The target is a glutaredoxin from Corynebacterium, a member of a family of small thiol redox proteins. The binding site centres on a target strand and the loop that follows it, where aromatic side chains lie among many acidic and a few basic residues.

Target sequence: MARRIVEFMVRTGCGSCSRVYEQILPVVEAAGATLQVRNVEEEKELNMEYGDRVPVVVIDGEEFACWEVENAELAAELAR

Starting minibinder, 94 residues: SVEEIMEGLARDPGYYERLAEEAARDRAVLKLALRALYLVAREDPAFRYFTNAVLAYRRGDPEAFRRYLEAFYSVAPDPSERARRILERWRASQ

Predicted starting complex, target first:
């Protein structure tokens, strides 16, 4: 199975983004997936798509969850 | 359209599950639903639970779907009324 890519969409000054990042990091690492943090303010298309909905978890280009993430669900998705 | 989805959320308690089903089958509907739900959720954060329910249904996770729906209705037992007020404000701002 190809290595999964998890994109984590954030913006500057987002406290809940920091909290959710710390929450999901161990799950992503345990799954052997790649975690990429993307600041939506740096790219017009990301800002248009995600900017007011951060944090957003995107897995292999498909939005998985936003604002809150359940670690058990994330682990199960990454194990597929 | 985004407005049609907001109208469904405002009018029909049965629309919520139908929207999730339609968004699971059709990526264009999913994108419209996520945009409509963003507009509603920025006014009323309870709708974040429903947004995550839609995403759970699309990925084929019925247990997560049920949990998010239960959380949603626990916080917002009459979500159609909440959505109606938001739709009215959104229309006034257009």
């Amino acid at each position: 199975m190809a290595r999964r890519i998890v994109e984590f969409m954030v913006r500057t000054g987002c406290g809940s983004c920091s909290r959710v990042y710390e929450q999901i990091l161990p799950v992503v690492e345990a799954a052997g997936a790649t975690l990429q943090v993307r600041n939506v303010e740096e790219e017009k298309e990301l800002n248009m798509e995600y900017g007011d909905r951060v944090p957003v978890v995107v897995i292999d280009g498909e939005e998985f969850a936003c604002w809150e993430v359940e670690n058990a669900e994330l682990a199960a998705e990454l194990a597929r | 359209s985004v407005e049609e989805i907001m109208e469904g959320l405002a009018r029909d308690p049965g629309y919520y599950e139908r929207l999730a089903e339609e968004a699971a089958r059709d990526r264009a509907v999913l994108k419209l639903a996520l945009r409509a739900l963003y507009l509603v959720a920025r006014e009323d954060p309870a709708f974040r639970y429903f947004t995550n329910a839609v995403l759970a249904y699309r990925r084929g996770d019925p247990e997560a779907f049920r949990r998010y729906l239960e959380a949603f209705y626990s916080v917002a037992p009459d979500p159609s009324e909440r959505a109606r007020r938001i739709l009215e404000r959104w229309r006034a701002s257009q």

All structures and effects on binding are computed estimates, presumably reasonable but not measured. The starting binder meets the target mainly through helices 3, 4 and 5. Each candidate is made from, and compared with, the best design so far, called the reference.

For the Y68R candidate, binding is expected to be much stronger than that of the starting design. Binder Y68, in helix 5, rests against target E73 and hydrogen bonds to it. Arginine forms a salt bridge there instead, which plausibly suits this acidic patch better, and binder L34 gains contact with target R53. This candidate becomes the reference.

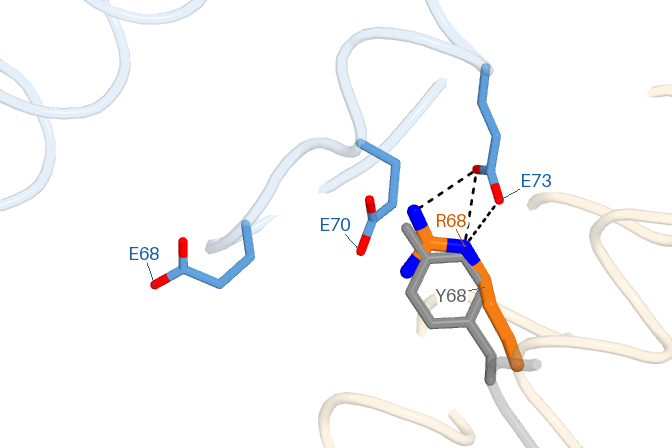
Y68R near target E68, E70 and E73, with the old side chain in gray, the new one in orange and target residues in blue. Dashes in these pictures mark polar contacts in a single prediction; a bond that most other predictions lack is treated as absent in the text.

The prediction for L55I is impaired binding. Binder L55, in helix 4, lies across target E63, F64 and A65. Isoleucine, which branches closer to the backbone, no longer reaches A65, and the salt bridge from binder R58 to target E62 disappears. The altered shape appears to fit less well in these surroundings, and the reference is unchanged.

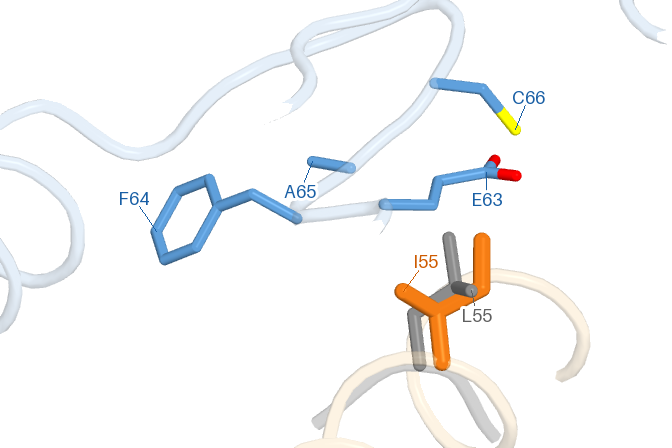
L55I beside target E63, F64, A65 and C66.

Computed against the reference, L37Q with N52S is strongly negative for binding. Binder L37, in helix 3, has no consistent target contact, whereas N52, in helix 4, hydrogen bonds to the backbone of target C66. The candidate cannot be placed reliably on the target and is dropped. Serine may be too short for that bond, or glutamine may disturb the binder's own packing.

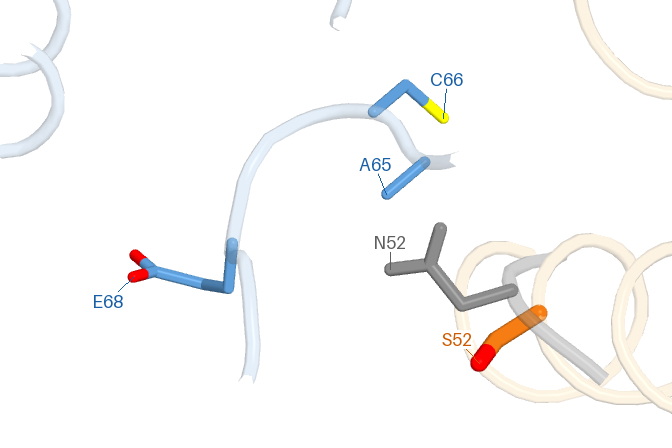
N52S with target A65, C66 and E68.

Candidate R58E behaves in the model as a severely compromised binder. The replacement, in helix 4, turns a salt bridge with target E62 into a close approach of like charges. Repulsion is the likely cost, and a new hydrogen bond from binder Y38 to the backbone of target D52 does not offset it. R58 is retained.

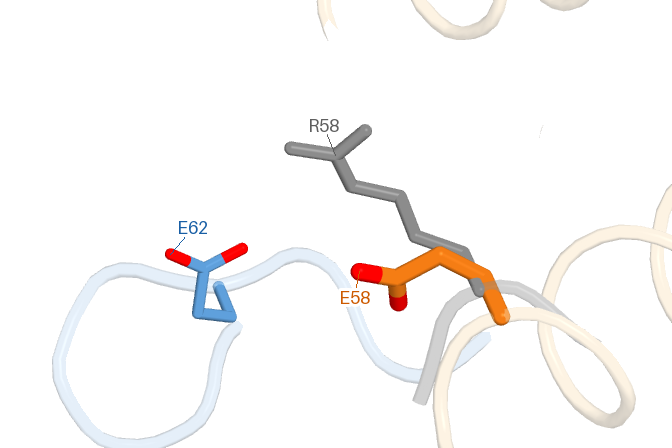
R58E next to target E62.

If R59F is made in the reference, predicted binding goes down. Binder R59, in helix 4, lies against target F64, hydrogen bonds to its backbone and pairs with target E73. Phenylalanine trades the polar bonds for packing against target I59, E62, E63, F64 and E77. Meanwhile binder L34, L55 and A64 lose contact with target R53, F64 and E73, respectively. The ring seems to fit at its neighbours' expense here, and the candidate is set aside.

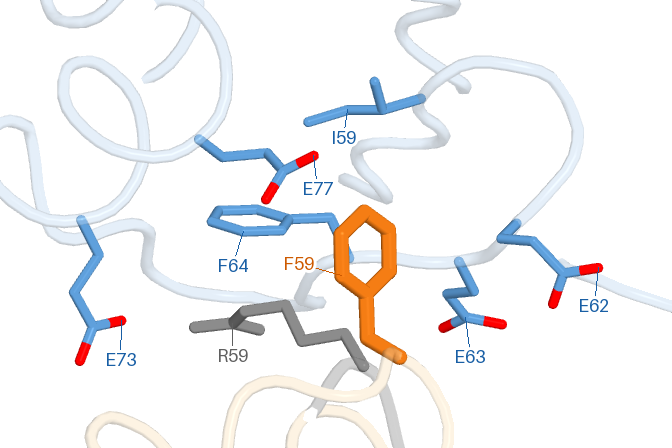
R59F among target I59, E62, E63, F64, E73 and E77.

For L55A with R68S, binding is expected to be much weaker than the reference's. Alanine lacks the bulk that binder L55 sets against target E63, F64 and A65, and serine cannot reproduce the salt bridge from binder R68 to target E73. No dependable bound arrangement emerges. Either loss could be responsible, and neither replacement is kept.

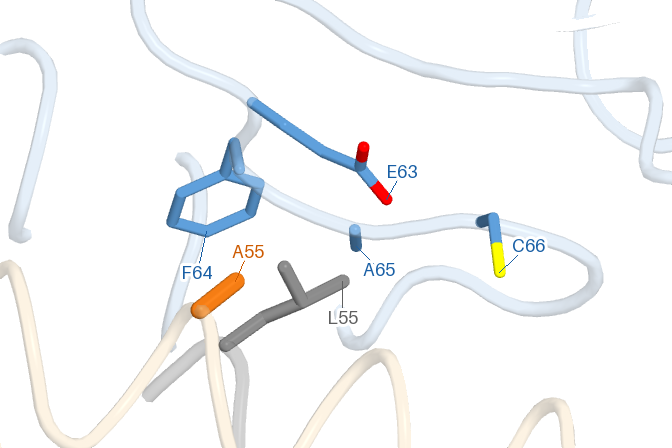
L55A beside target E63, F64, A65 and C66.

The prediction for R48L with A64G is greatly impaired binding. In the reference, binder R48 in helix 4 leans on target W67, and binder A64 in helix 5 touches target E73. The candidate's position on the target is uncertain, so its contacts cannot be read. Poorer coverage of the tryptophan and a more flexible helix are both possible causes. The reference stands.

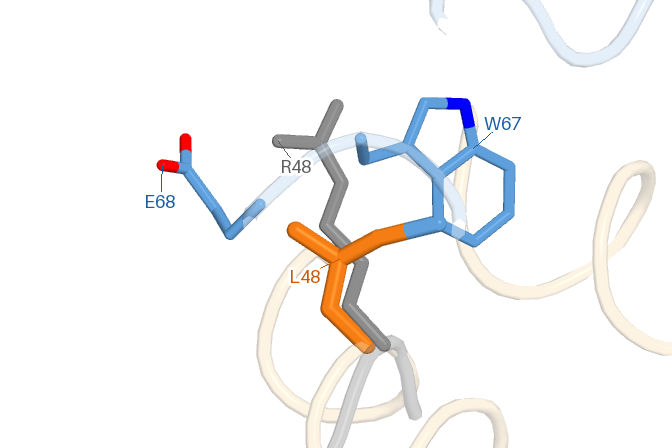
R48L near target W67 and E68.

Computed against the reference, R59V with A64Q is strongly unfavorable. Valine cannot supply the bonds from the binder R59 side chain to target E73 and the target F64 backbone, while glutamine puts a longer polar group where binder A64 meets E73. With no trustworthy model of the complex, these explanations remain tentative. The pair is discarded.

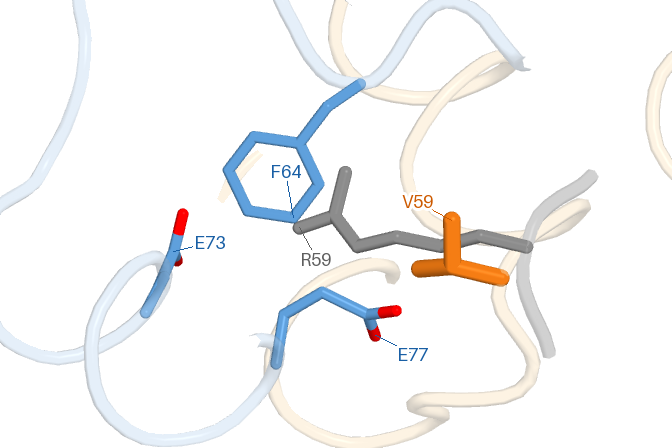
R59V with target F64, E73 and E77.

The candidate carrying R48K and R59A is modelled as a much poorer binder. Lysine preserves the charge of binder R48 but lacks its flat guanidinium group, which may suit target W67. Alanine removes most of the side chain that engages target F64 and E73. No clear binding mode is found, the effects cannot be separated, and both arginines stay.

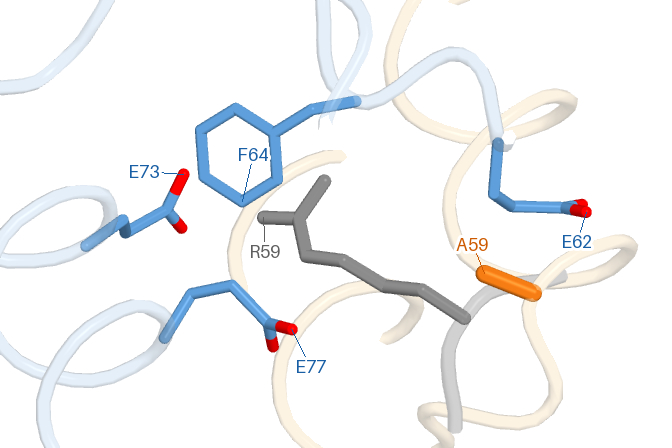
R59A with target E62, F64, E73 and E77.

With L30Y, predicted binding falls. Binder L30, in helix 3, makes no lasting contact with the target, and the larger tyrosine only grazes target E63, while binder L34 loses its contact with target R53. The added bulk apparently offers little new interface and may unsettle a neighbour, so leucine remains.

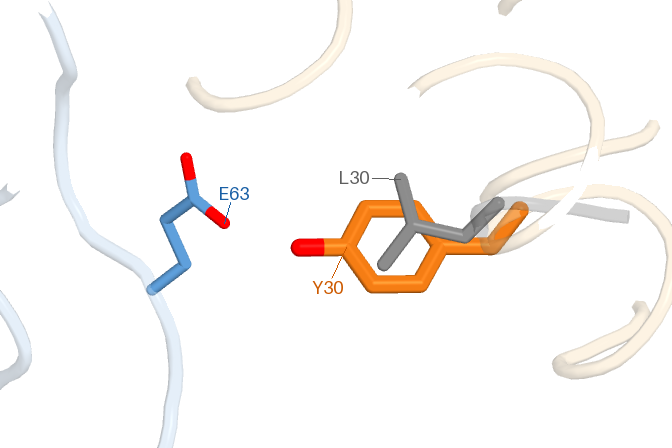
L30Y near target E63.

For T51L with N52L, both in helix 4, much weaker binding is expected. Leucine at binder position 51 still meets target W67. Leucine at 52 rests on target A65 but cannot make asparagine's hydrogen bond to the target C66 backbone, and binder L55 loses target F64. The missing hydrogen bond is a plausible cause, although N52L is not tested alone. The pair is rejected.

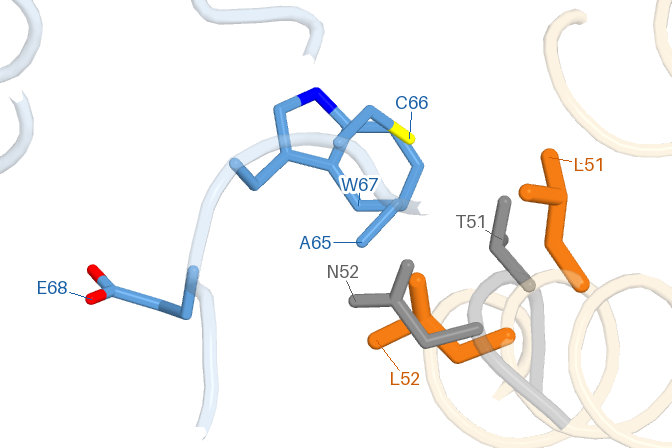
T51L and N52L alongside target A65, C66, W67 and E68.

The prediction for R68E is sharply impaired binding. A carboxylate replaces the positive group that pairs with target E73, and the binder no longer takes up a well-defined position. Loss of the salt bridge, compounded by repulsion from an acidic surface, would account for this. The reference keeps R68.

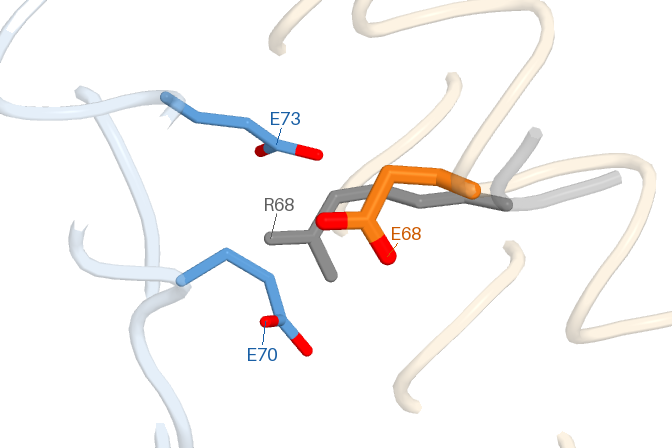
R68E near target E70 and E73.

Computed against the reference, A64G alone is negative for binding. Without its methyl group, binder position 64 hardly reaches target E73, and binder D61 comes close to that like-charged residue. Binder R67 and R68 gain salt bridges to target E70, but these seem not to repay the lost packing, the repulsion or glycine's weaker support of a helix. The replacement is not adopted.

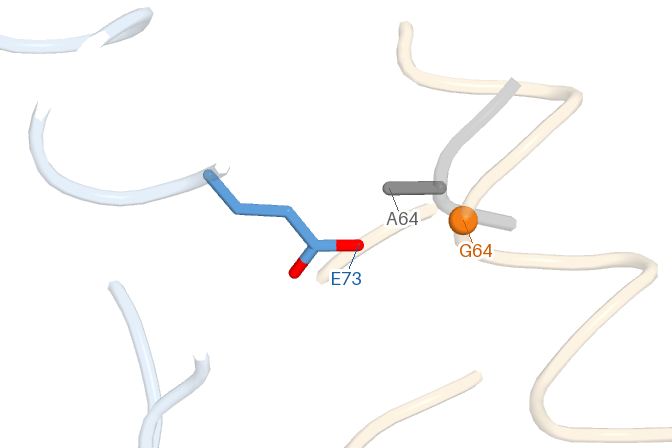
A64G next to target E73.

The candidate with R27I and L34Y, both in helix 3, behaves computationally as a heavily compromised binder. Isoleucine gives up the salt bridge from binder R27 to target E62, while tyrosine maintains contact with target R53. Helix 4 also rearranges its contacts: binder T51 moves from target W67 to C66, binder L55 gains C66, and binder N52 bonds to the target E68 backbone. Binder R58 loses its bridge to target E62, and binder R59 its bond to the target F64 backbone. This suggests a shifted interface, attributable to neither replacement individually, and the reference stands.

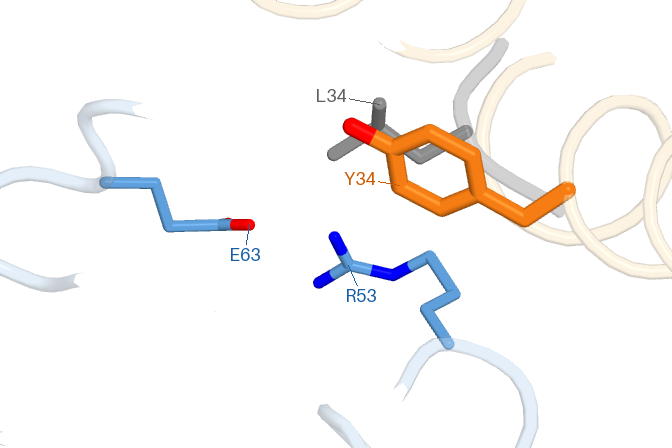
L34Y with target R53 and E63.

If L55I and R59F are made together, predicted binding goes up. Binder I55 contacts target E63, F64 and C66, and binder F59 covers target I59, E62, E63, F64 and E77. Binder R68 takes over the hydrogen bond to the target F64 backbone, and binder N52 gains target A65. The improvement comes even though binder R58 and A64 lose target E62 and E73, respectively, and binder D61 nears the like charge of target E77.

Each replacement is unfavorable alone, so their effects depend on each other. Beside F59, isoleucine keeps a contact with target F64 that leucine loses, which suggests that the new side chains fit as a pair. Both are carried into the new reference.

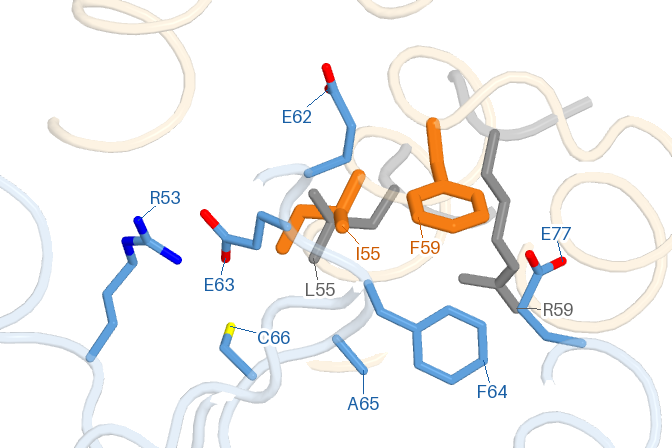
L55I and R59F with target R53, E62, E63, F64, A65, C66 and E77.

For R68I, binding is expected to be far weaker than that of this reference. Isoleucine can form neither the salt bridge to target E73 nor the side-chain hydrogen bond to the target F64 backbone, and the complex is not predicted with confidence. With binder R59 gone, R68 probably carries much of the polar anchoring here, and it is retained.

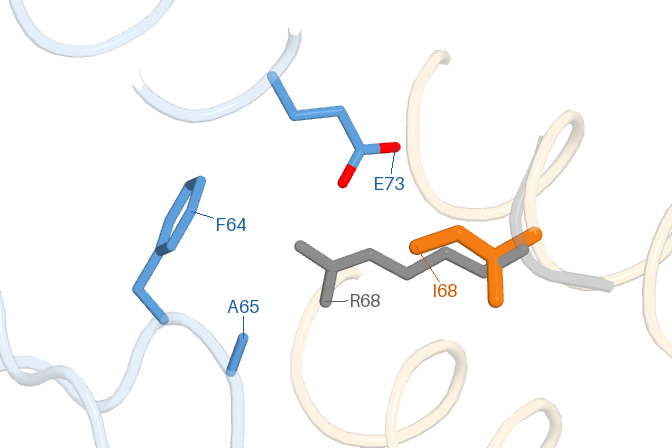
R68I laid onto the earlier design's pose, with target F64, A65 and E73.

The prediction for L34A is strongly impaired binding. Binder L34 only brushes target R53 in the reference, alanine has no persistent contact, and binder I55 gains target A65. These small changes do not explain so large an effect, though the leucine may support the binder's own fold. L34 stays.

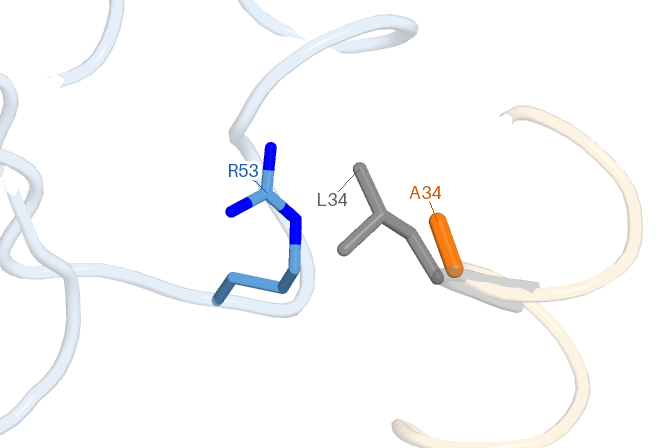
L34A near target R53.

Computed against the reference, R68Y, a return to the starting residue, is strongly negative for binding. Tyrosine can donate a hydrogen bond but has no positive charge to pair with target E73, and the candidate lacks a reliable placement. The result agrees with the other replacements here in pointing to arginine's charge and reach. The reference is unchanged.

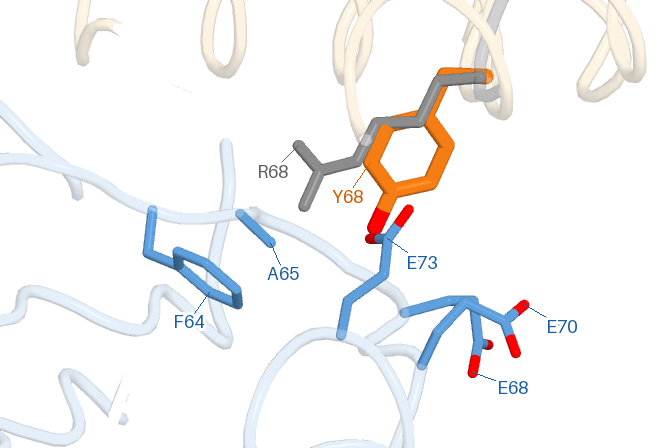
R68Y laid onto the earlier design's pose, with target F64, A65, E68, E70 and E73.

Candidate A64L behaves in the model as an improved binder. Binder A64 scarcely touches target E73 in the reference, whereas leucine sits against both E73 and target F64. Binder F59 loses contact with target E63, and binder R67 loses its packing and salt bridge with target E73. Filling the space beside the target's phenylalanine appears to outweigh these losses, and the replacement is kept.

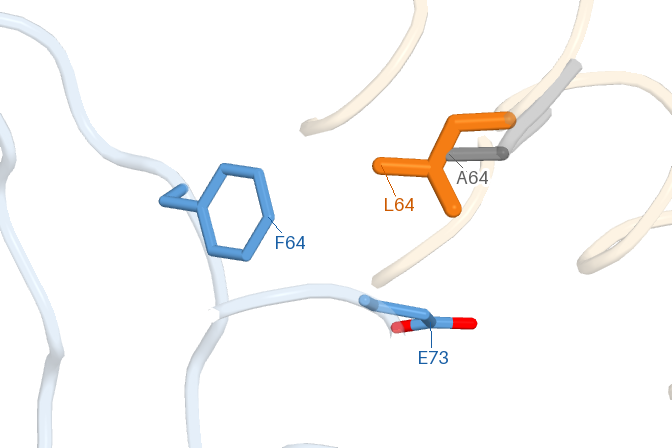
A64L beside target F64 and E73.

The best design overall combines L55I, R59F, A64L and Y68R. It is predicted to bind far better than the starting design, and its interface is modelled with confidence.

Final sequence: SVEEIMEGLARDPGYYERLAEEAARDRAVLKLALRALYLVAREDPAFRYFTNAVIAYRFGDPELFRRRLEAFYSVAPDPSERARRILERWRASQ

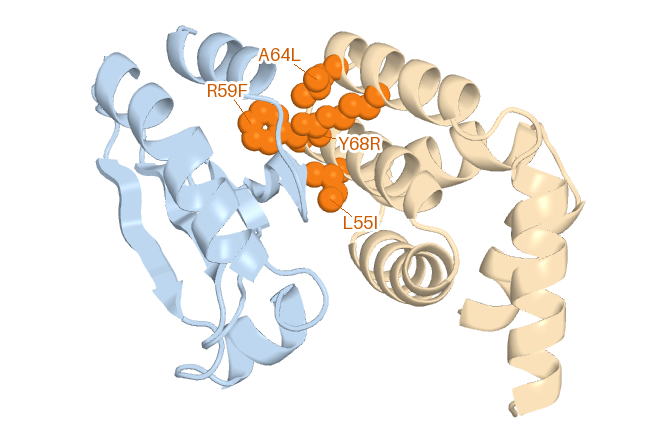
The whole final complex, with the target in pale blue, the binder in pale orange and side chains that differ from the start as orange spheres.

Against this target, the predictions favor a hydrophobic cluster around target F64, bordered by polar anchors. Binder I55, F59 and L64 form the cluster, with isoleucine and phenylalanine helpful together but not singly. The clearest preference is for arginine at binder position 68, which pairs with target E73 and bonds to the target F64 backbone. Binder N52 offers a hydrogen bond to the target C66 backbone, and binder R48 and T51 cover target W67, although the evidence for keeping them comes only from paired replacements. Binder A41 on target W67, binder Y38 on target D52, and salt bridges from binder R27 and D61 to target E49 and R80, respectively, complete the modelled interface, but none is tested alone.

The predictions disfavor acidic residues at binder positions 58 and 68, uncharged substitutes at 68, glycine at 64 and tyrosine at 30. They also favor keeping leucine at binder position 34, where trimming the side chain is costly despite its slight contact with the target.